# Mutating a nanobody against translation initiation factor 2 subunit beta

The target is translation initiation factor 2 subunit beta from the TACK group of archaea.

Target sequence: MVDDYISLLERIKDNLRSEGSGRVSRLEIPSPDIVWVGNRTIIRNFRQIADVIGRDPQRMAVFMGKELATSANLDQEFRLILLGRKDRESIERVIQRYFKEYVICPVCGSPDTKLVKERKVTFLVCEACGARSPVREVK

Starting nanobody, numbered sequentially along its chain: EVQLVESGGGLVQAGESLRLSCAASGSIENALQAGWYRQPPGKQREGVAAIYVFDLIIYAESVKGRFAISKANAKNTVYLQMNSLRPEDTAVYYCKVVKGSKQYWGQGTQVTVSS

Modelled complex:
Amino acid sequence: MVDDYISLLERIKDNLRSEGSGRVSRLEIPSPDIVWVGNRTIIRNFRQIADVIGRDPQRMAVFMGKELATSANLDQEFRLILLGRKDRESIERVIQRYFKEYVICPVCGSPDTKLVKERKVTFLVCEACGARSPVREVK
Amino acid sequence: EVQLVESGGGLVQAGESLRLSCAASGSIENALQAGWYRQPPGKQREGVAAIYVFDLIIYAESVKGRFAISKANAKNTVYLQMNSLRPEDTAVYYCKVVKGSKQYWGQGTQVTVSS
Repeated sequence: MVDDYISLLERIKDNLRSEGSGRVSRLEIPSPDIVWVGNRTIIRNFRQIADVIGRDPQRMAVFMGKELATSANLDQEFRLILLGRKDRESIERVIQRYFKEYVICPVCGSPDTKLVKERKVTFLVCEACGARSPVREVK
Repeated sequence: EVQLVESGGGLVQAGESLRLSCAASGSIENALQAGWYRQPPGKQREGVAAIYVFDLIIYAESVKGRFAISKANAKNTVYLQMNSLRPEDTAVYYCKVVKGSKQYWGQGTQVTVSS
């Protein structure tokens, strides 16, 4: 069941309301806060998404750009700016793929992991089972 | 601190169904992972099914198509619907929740599937 995602979708339509006005105060799940401005897609809460999963927003931005086949840049507030009008489903799927590939331990399924770079190889180190798994580099 | 209590285990015949429930003492709405692991007799604990953030659901290959995980945030409860049970599904089933940097485990509930 994904009742909390449905609630988040409805709250996204309310982005004209005052900031932080209680409407989703209990929903701290980092659903992408997407706005489309001209030929650009802006994820305004990209820093929050990266922080929740404990990952570097700059590395995530590179992954987003490669998977969406477009330019991806962070501004000074770590909002993600994508060239082109990318739909919500594509953005959510790419974020899910990042989480699956770079956060979830492939041995035990725990998301309690960190990335550790040793020389030229990056490892996913699982805090739950101790596994160290090499991951594909994202330049 | 989150406490997890599993229920719904028992003895069933092959081909039957069981529904496991995991009641959490606190909110699981923002959990990075809420899921089920199992430990078969004489074997290591293994993942069965989990719901992650971003609506990502992952099943072990051995249960794919037979088991269905869900959660009810309003009840702070995670469910595992287990259909078409097989003797090799016999195990202690554990609920797990990861919230922030902490992981929480239930005490386990026994599922025994006889042929």

All structures here are predicted, and every change in binding is a computational model's assessment of them, not a measurement.

## Side chains of CDR1 and CDR2

Does I58E make the nanobody less effective at binding the target?

Prediction: Yes, much less effective. In CDR2, the binder's Ile58 rests against target Lys100. Glutamate might seem a natural partner for lysine, yet the model finds no reliable pose for this design. Isoleucine may be using the greasy stem of the lysine, a surface that a carboxylate suits poorly.

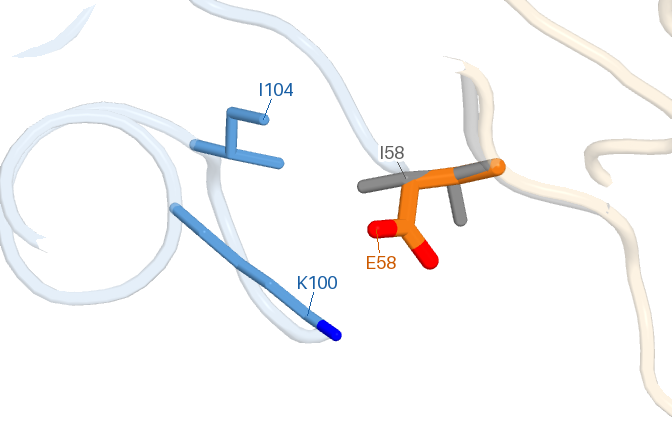
I58E laid onto the parent's pose near target Lys100 and Ile104, with the old side chain gray, the new one orange and target residues blue. Throughout, dashed lines are the polar contacts of just the one model drawn; the text goes by what most predictions agree on, which may be fewer bonds.

How does Q33V affect the thermodynamic favourability of binding?

Prediction: It drops sharply. The binder's Gln33, in CDR1, hydrogen bonds to the backbone of target Gly109 and lies against target Pro111. With valine, the nanobody cannot be placed with confidence, plausibly because this short, nonpolar side chain has no way to make the bond.

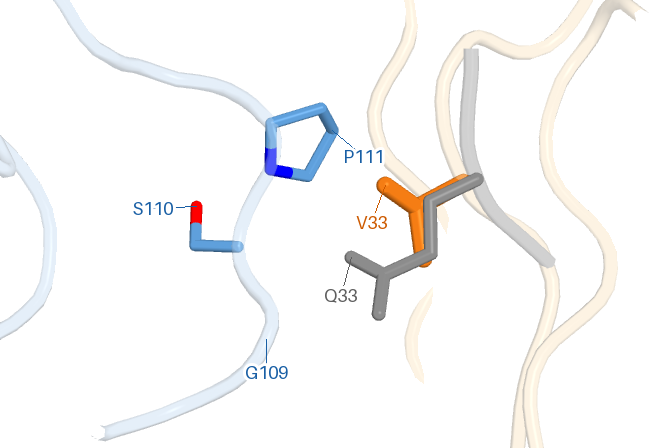
Q33V on the parent's pose, beside target Gly109, Ser110 and Pro111.

Does F54Q weaken the interaction between binder and target?

Prediction: Yes, greatly. The binder's Phe54, in CDR2, sits among target Pro30, Ile49, Ile53, Ile95 and Phe99, while its backbone hydrogen bonds to target Gln96. The glutamine design yields no convincing complex. A flexible, polar amide is probably a poor substitute for a ring in such oily surroundings.

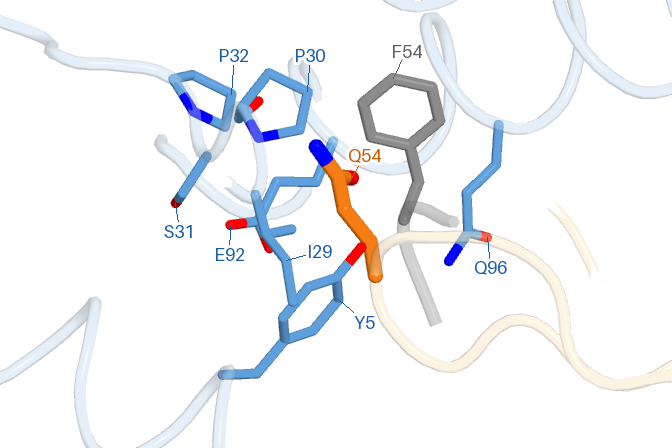
F54Q on the parent's pose, with target residues including Ile29, Pro30, Pro32, Glu92 and Gln96.

## Where CDR3 and CDR1 meet the target

Is the effect of S101F on affinity enhancing, neutral or detrimental?

Prediction: Detrimental. In CDR3, the binder's Ser101 only grazes target Asp112. With phenylalanine the pose shifts, and the ring settles against target Leu27 and Val52. New hydrophobic contact is no guarantee of a gain: reaching it may compromise the fit elsewhere.

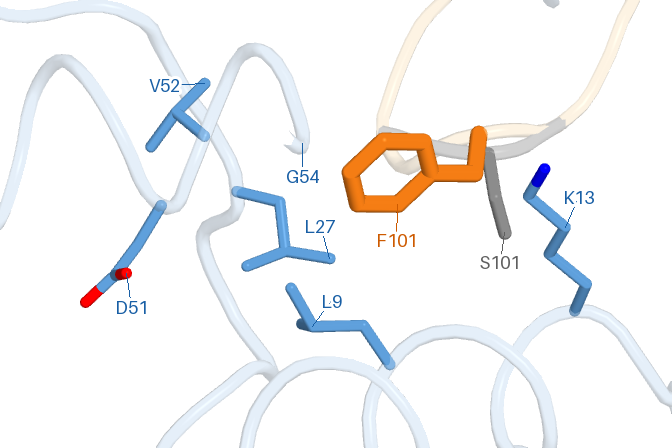
S101F with the old binder laid onto the new pose, near target residues including Leu27, Asp51 and Val52.

Does E29D leave the nanobody less able to bind?

Prediction: No; it binds about equally well. The binder's Glu29, in CDR1, brushes target Ile29, and the shorter aspartate brushes target Glu28 instead. The pose moves and the binder's Phe54 picks up target Ile29, with no clear net benefit. The starting nanobody remains the parent sequence.

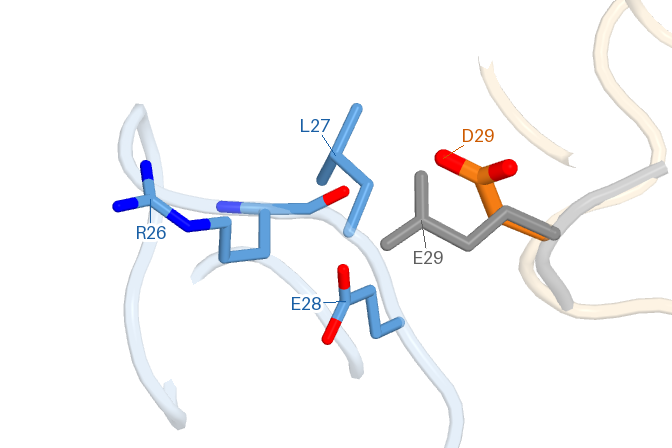
E29D with the old binder laid onto the new pose, beside target Arg26, Leu27 and Glu28.

What does S101R do to the favourability of binding?

Prediction: It goes up. Where the binder's serine made only glancing contact with target Asp112, arginine forms a salt bridge as the pose adjusts. Its length and positive charge appear well matched to this acidic spot. S101R is carried forward into the parent sequence.

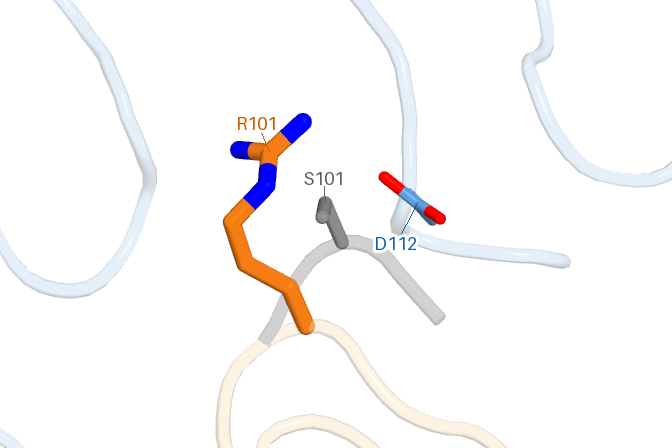
S101R and target Asp112.

Does Q33E loosen the nanobody's hold on the target?

Prediction: Yes, severely. The binder's Glu33 still lies against target Pro111, but the hydrogen bond to the target's Gly109 backbone is gone. The pose also changes: binder Phe54 trades target Ile49 and Ile53 for Pro32 and Gln96, and binder Leu32 gains target Phe99. Glutamate has glutamine's shape but lacks its amide hydrogens, so together with Q33V this suggests the position needs a hydrogen bond donor.

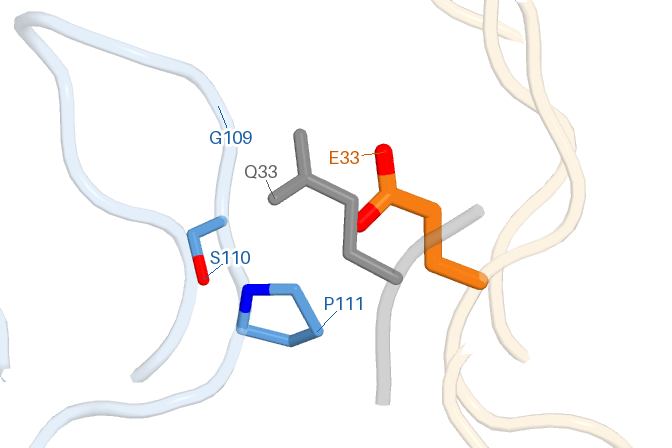
Q33E beside target Gly109, Ser110 and Pro111.

How should G100H be classed for affinity: enhancing, neutral or detrimental?

Prediction: Neutral. Neither glycine nor histidine keeps a consistent contact with the target from this CDR3 position, although the pose shifts. There seems to be room for a larger side chain but little for it to do. The parent sequence keeps its glycine.

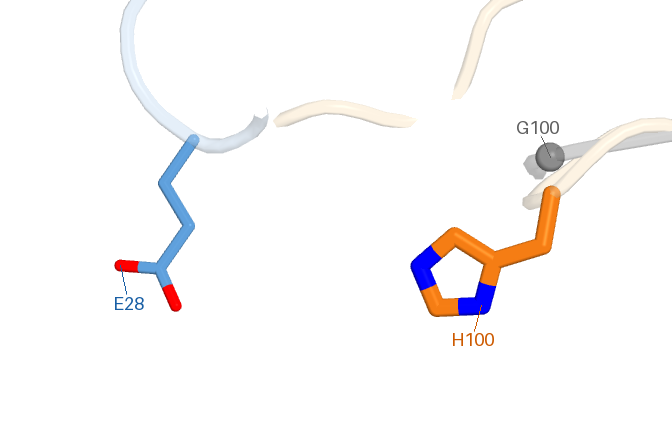
G100H and target Glu28.

## CDR2 and the rim of the interface

Does I58V render the binder less effective?

Prediction: Yes, far less effective. Valine is just one carbon smaller than the binder's Ile58, which leans on target Lys100, yet no dependable binding mode emerges. Taken with I58E, this hints that both reach and hydrophobicity matter, though that contact alone hardly explains so large a loss.

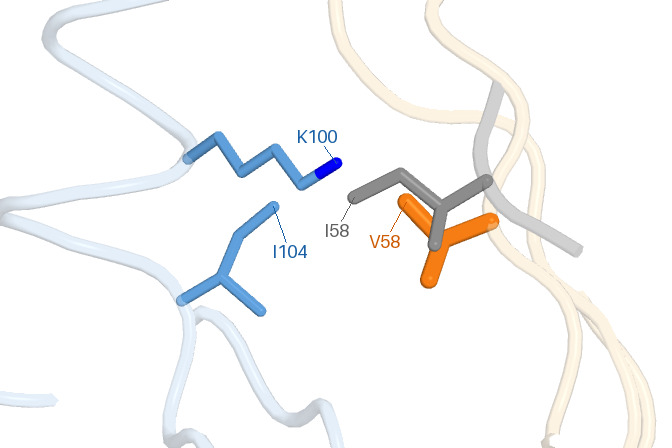
I58V beside target Lys100 and Ile104.

How does the thermodynamic favourability of binding respond to Y52L?

Prediction: It falls steeply. The binder's Tyr52, in CDR2, does two jobs, nestling against target Phe99 and Ile104 and hydrogen bonding to the backbone of target Gly109. Leucine leaves the pose uncertain, presumably because it supplies neither the flat ring nor the hydroxyl.

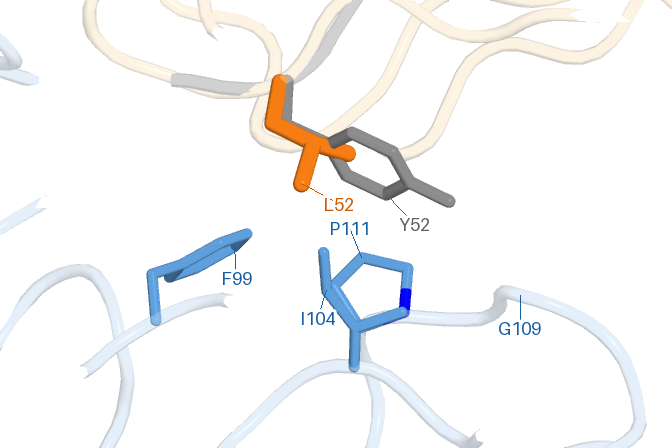
Y52L on the parent's pose, among target Phe99, Ile104, Gly109 and Pro111.

Is the interaction weakened by A31N?

Prediction: Yes, by a wide margin. The binder's Ala31, in CDR1, has no persistent contact with the target, and the asparagine design has no trustworthy pose, so contacts do not explain the result. One possibility is that the loop needs a small residue here to hold its shape.

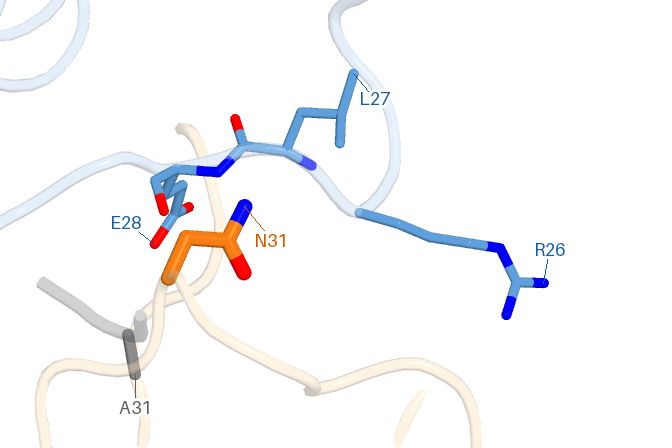
A31N on the parent's pose, near target Arg26, Leu27 and Glu28.

Is Q103M enhancing, neutral or detrimental for affinity?

Prediction: Detrimental. The binder's Gln103, in CDR3, skims target Ser110 and Ala128. In a shifted pose, methionine skims target Asp112 and Ala128. Such faint contacts offer little explanation, though a polar side chain may be more at home on this rim.

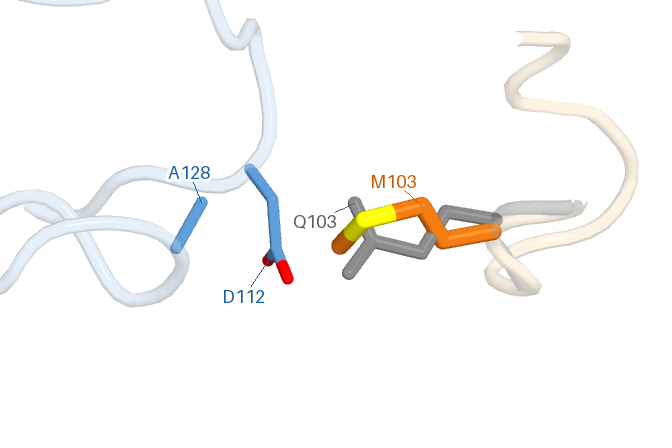
Q103M with the old binder laid onto the new pose, near target Asp112 and Ala128.

Does D55E make binding less effective?

Prediction: No; it is about as effective as before. Aspartate and glutamate at this CDR2 position both make only marginal contact with target Gln96, despite a change in pose. The charge is the same and the extra length finds no new partner. The parent sequence still carries only S101R.

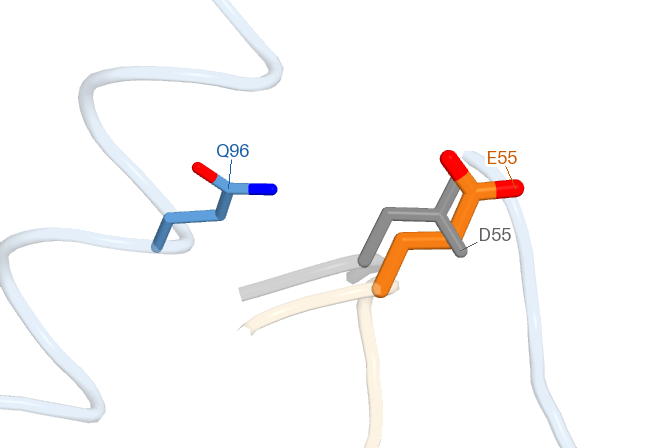
D55E and target Gln96.

## The target's Pro111 loop and hydrophobic patch

Which way does V98F move the favourability of binding?

Prediction: Upward. The binder's Val98, in CDR3, contacts target Pro111, while phenylalanine spans both Pro111 and Asp112. The pose shifts, and binder Phe54 gains packing against target Gln96. Aromatic rings often sit well on proline, and the broader coverage likely helps. V98F joins S101R in the parent sequence.

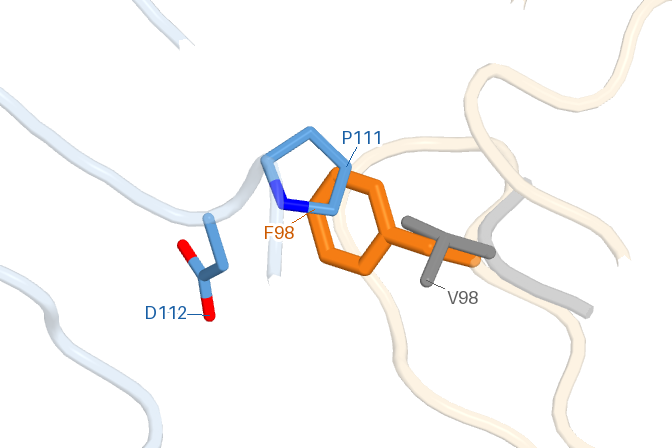
V98F beside target Pro111 and Asp112.

Does F54Y weaken the interaction with the target?

Prediction: No, the interaction tightens. The binder's Phe54 lies against target Ile49, Ile53, Ile95, Gln96 and Phe99. Tyrosine keeps Ile95 and Gln96, including the backbone hydrogen bond to the latter, and exchanges the others for target Ile29, Pro32 and Glu92. It also hydrogen bonds to the backbone of target Pro30.

Nearby, binder Asn30 gains a backbone-to-backbone bond with target Ile29, and the backbone of binder Val53 bonds to target Gln96. Binder Leu32 swaps target Pro111 for Phe99, while binder Tyr52 and Leu56 lose packing against target Gly109 and Lys100, respectively. The likely advantage is that tyrosine adds a polar anchor while keeping the ring that glutamine lacks. F54Y enters the parent sequence.

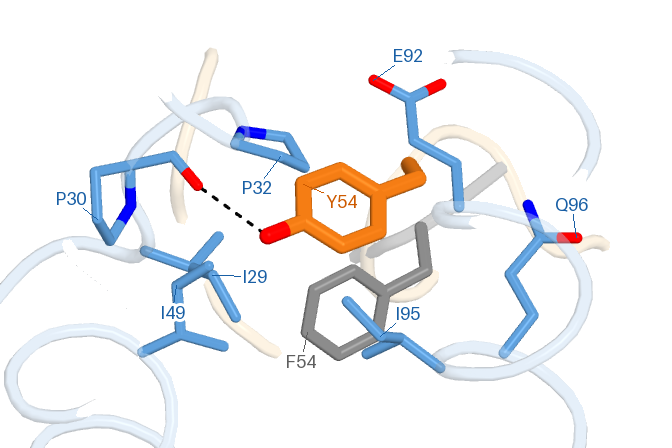
F54Y with the old binder laid onto the new pose, among target Ile29, Pro30, Pro32, Ile49, Glu92, Ile95 and Gln96.

Does F98R count as enhancing, neutral or detrimental for affinity?

Prediction: Detrimental. Like phenylalanine, the binder's Arg98 covers target Pro111 and Asp112, and it adds a salt bridge to Asp112. However, binder Arg101 loses its own bridge to that residue, and binder Val53 loses its backbone bond to target Gln96. The two arginines appear to compete for one carboxylate, and the parent sequence keeps Phe98.

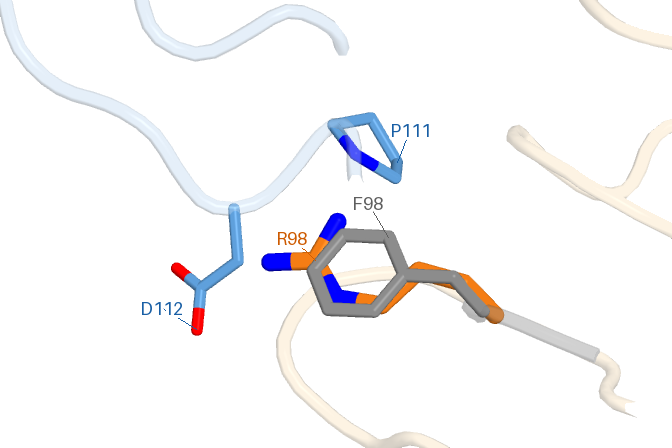
F98R beside target Pro111 and Asp112.

Is the nanobody a less effective binder with Y52W?

Prediction: Yes, drastically so. The binder's Tyr52 fits against target Phe99 and Ile104 and bonds to the target's Gly109 backbone, whereas tryptophan gives no credible docked structure. Its larger ring may crowd the site or misplace the hydrogen bond donor. With Y52L, this suggests that being hydrophobic or aromatic is not enough here.

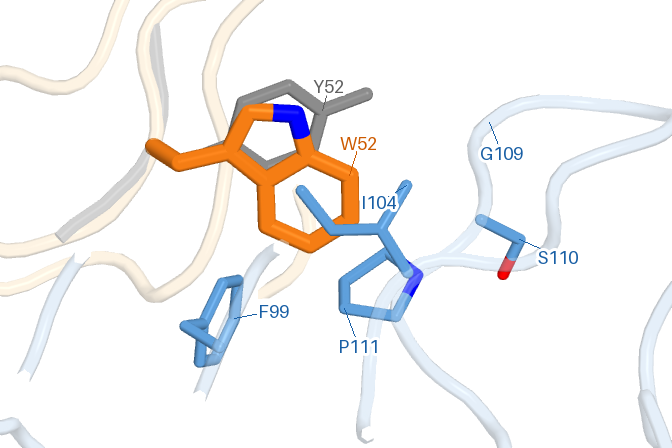
Y52W on the parent's pose, among target Phe99, Ile104, Gly109, Ser110 and Pro111.

## The interface as a whole

The best design is F54Y/V98F/S101R. It has a confidently modelled interface and is predicted to bind far better than the starting nanobody.

Final sequence: EVQLVESGGGLVQAGESLRLSCAASGSIENALQAGWYRQPPGKQREGVAAIYVYDLIIYAESVKGRFAISKANAKNTVYLQMNSLRPEDTAVYYCKVFKGRKQYWGQGTQVTVSS

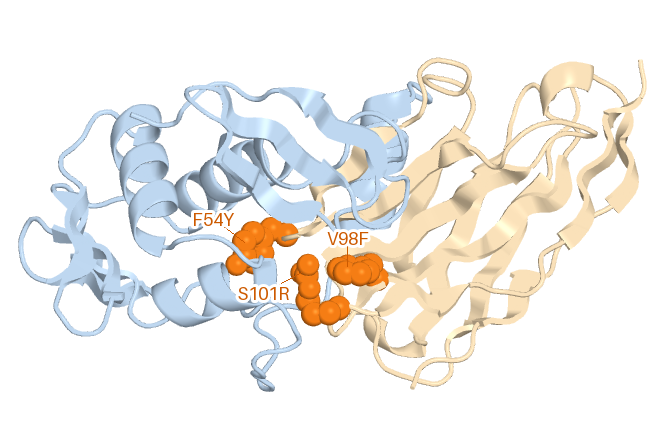
The final complex, with the target pale blue, the binder pale orange and the side chains that differ from the start as orange spheres.

The predictions favor a binder that combines hydrophobic packing with hydrogen bonds to the target's backbone. In CDR2, that means a ring at position 54, preferably tyrosine to reach target Pro30, along with Tyr52 against target Phe99 and Ile104, and Ile58 against target Lys100. The binder's Gln33 and Tyr52 both bond to target Gly109. Its Asn30 and framework Tyr37, neither of which is mutated here, bond to the backbones of target Ile29 and Cys108, respectively.

In CDR3, the predictions favor phenylalanine at 98 over target Pro111 and arginine at 101 paired with target Asp112. The final model also shows binder Lys99 in a salt bridge with target Glu28, and binder Gly100 in a backbone bond with target Leu27.

The mutations tried at binder positions 29, 55 and 100 make little computed difference. What the predictions advise against is replacing the binder's Gln33 or Tyr52, shortening or charging Ile58, removing the ring at 54, and introducing Asn31, Phe101 or Met103. They also disfavor a second arginine at 98, where target Asp112 already has a partner.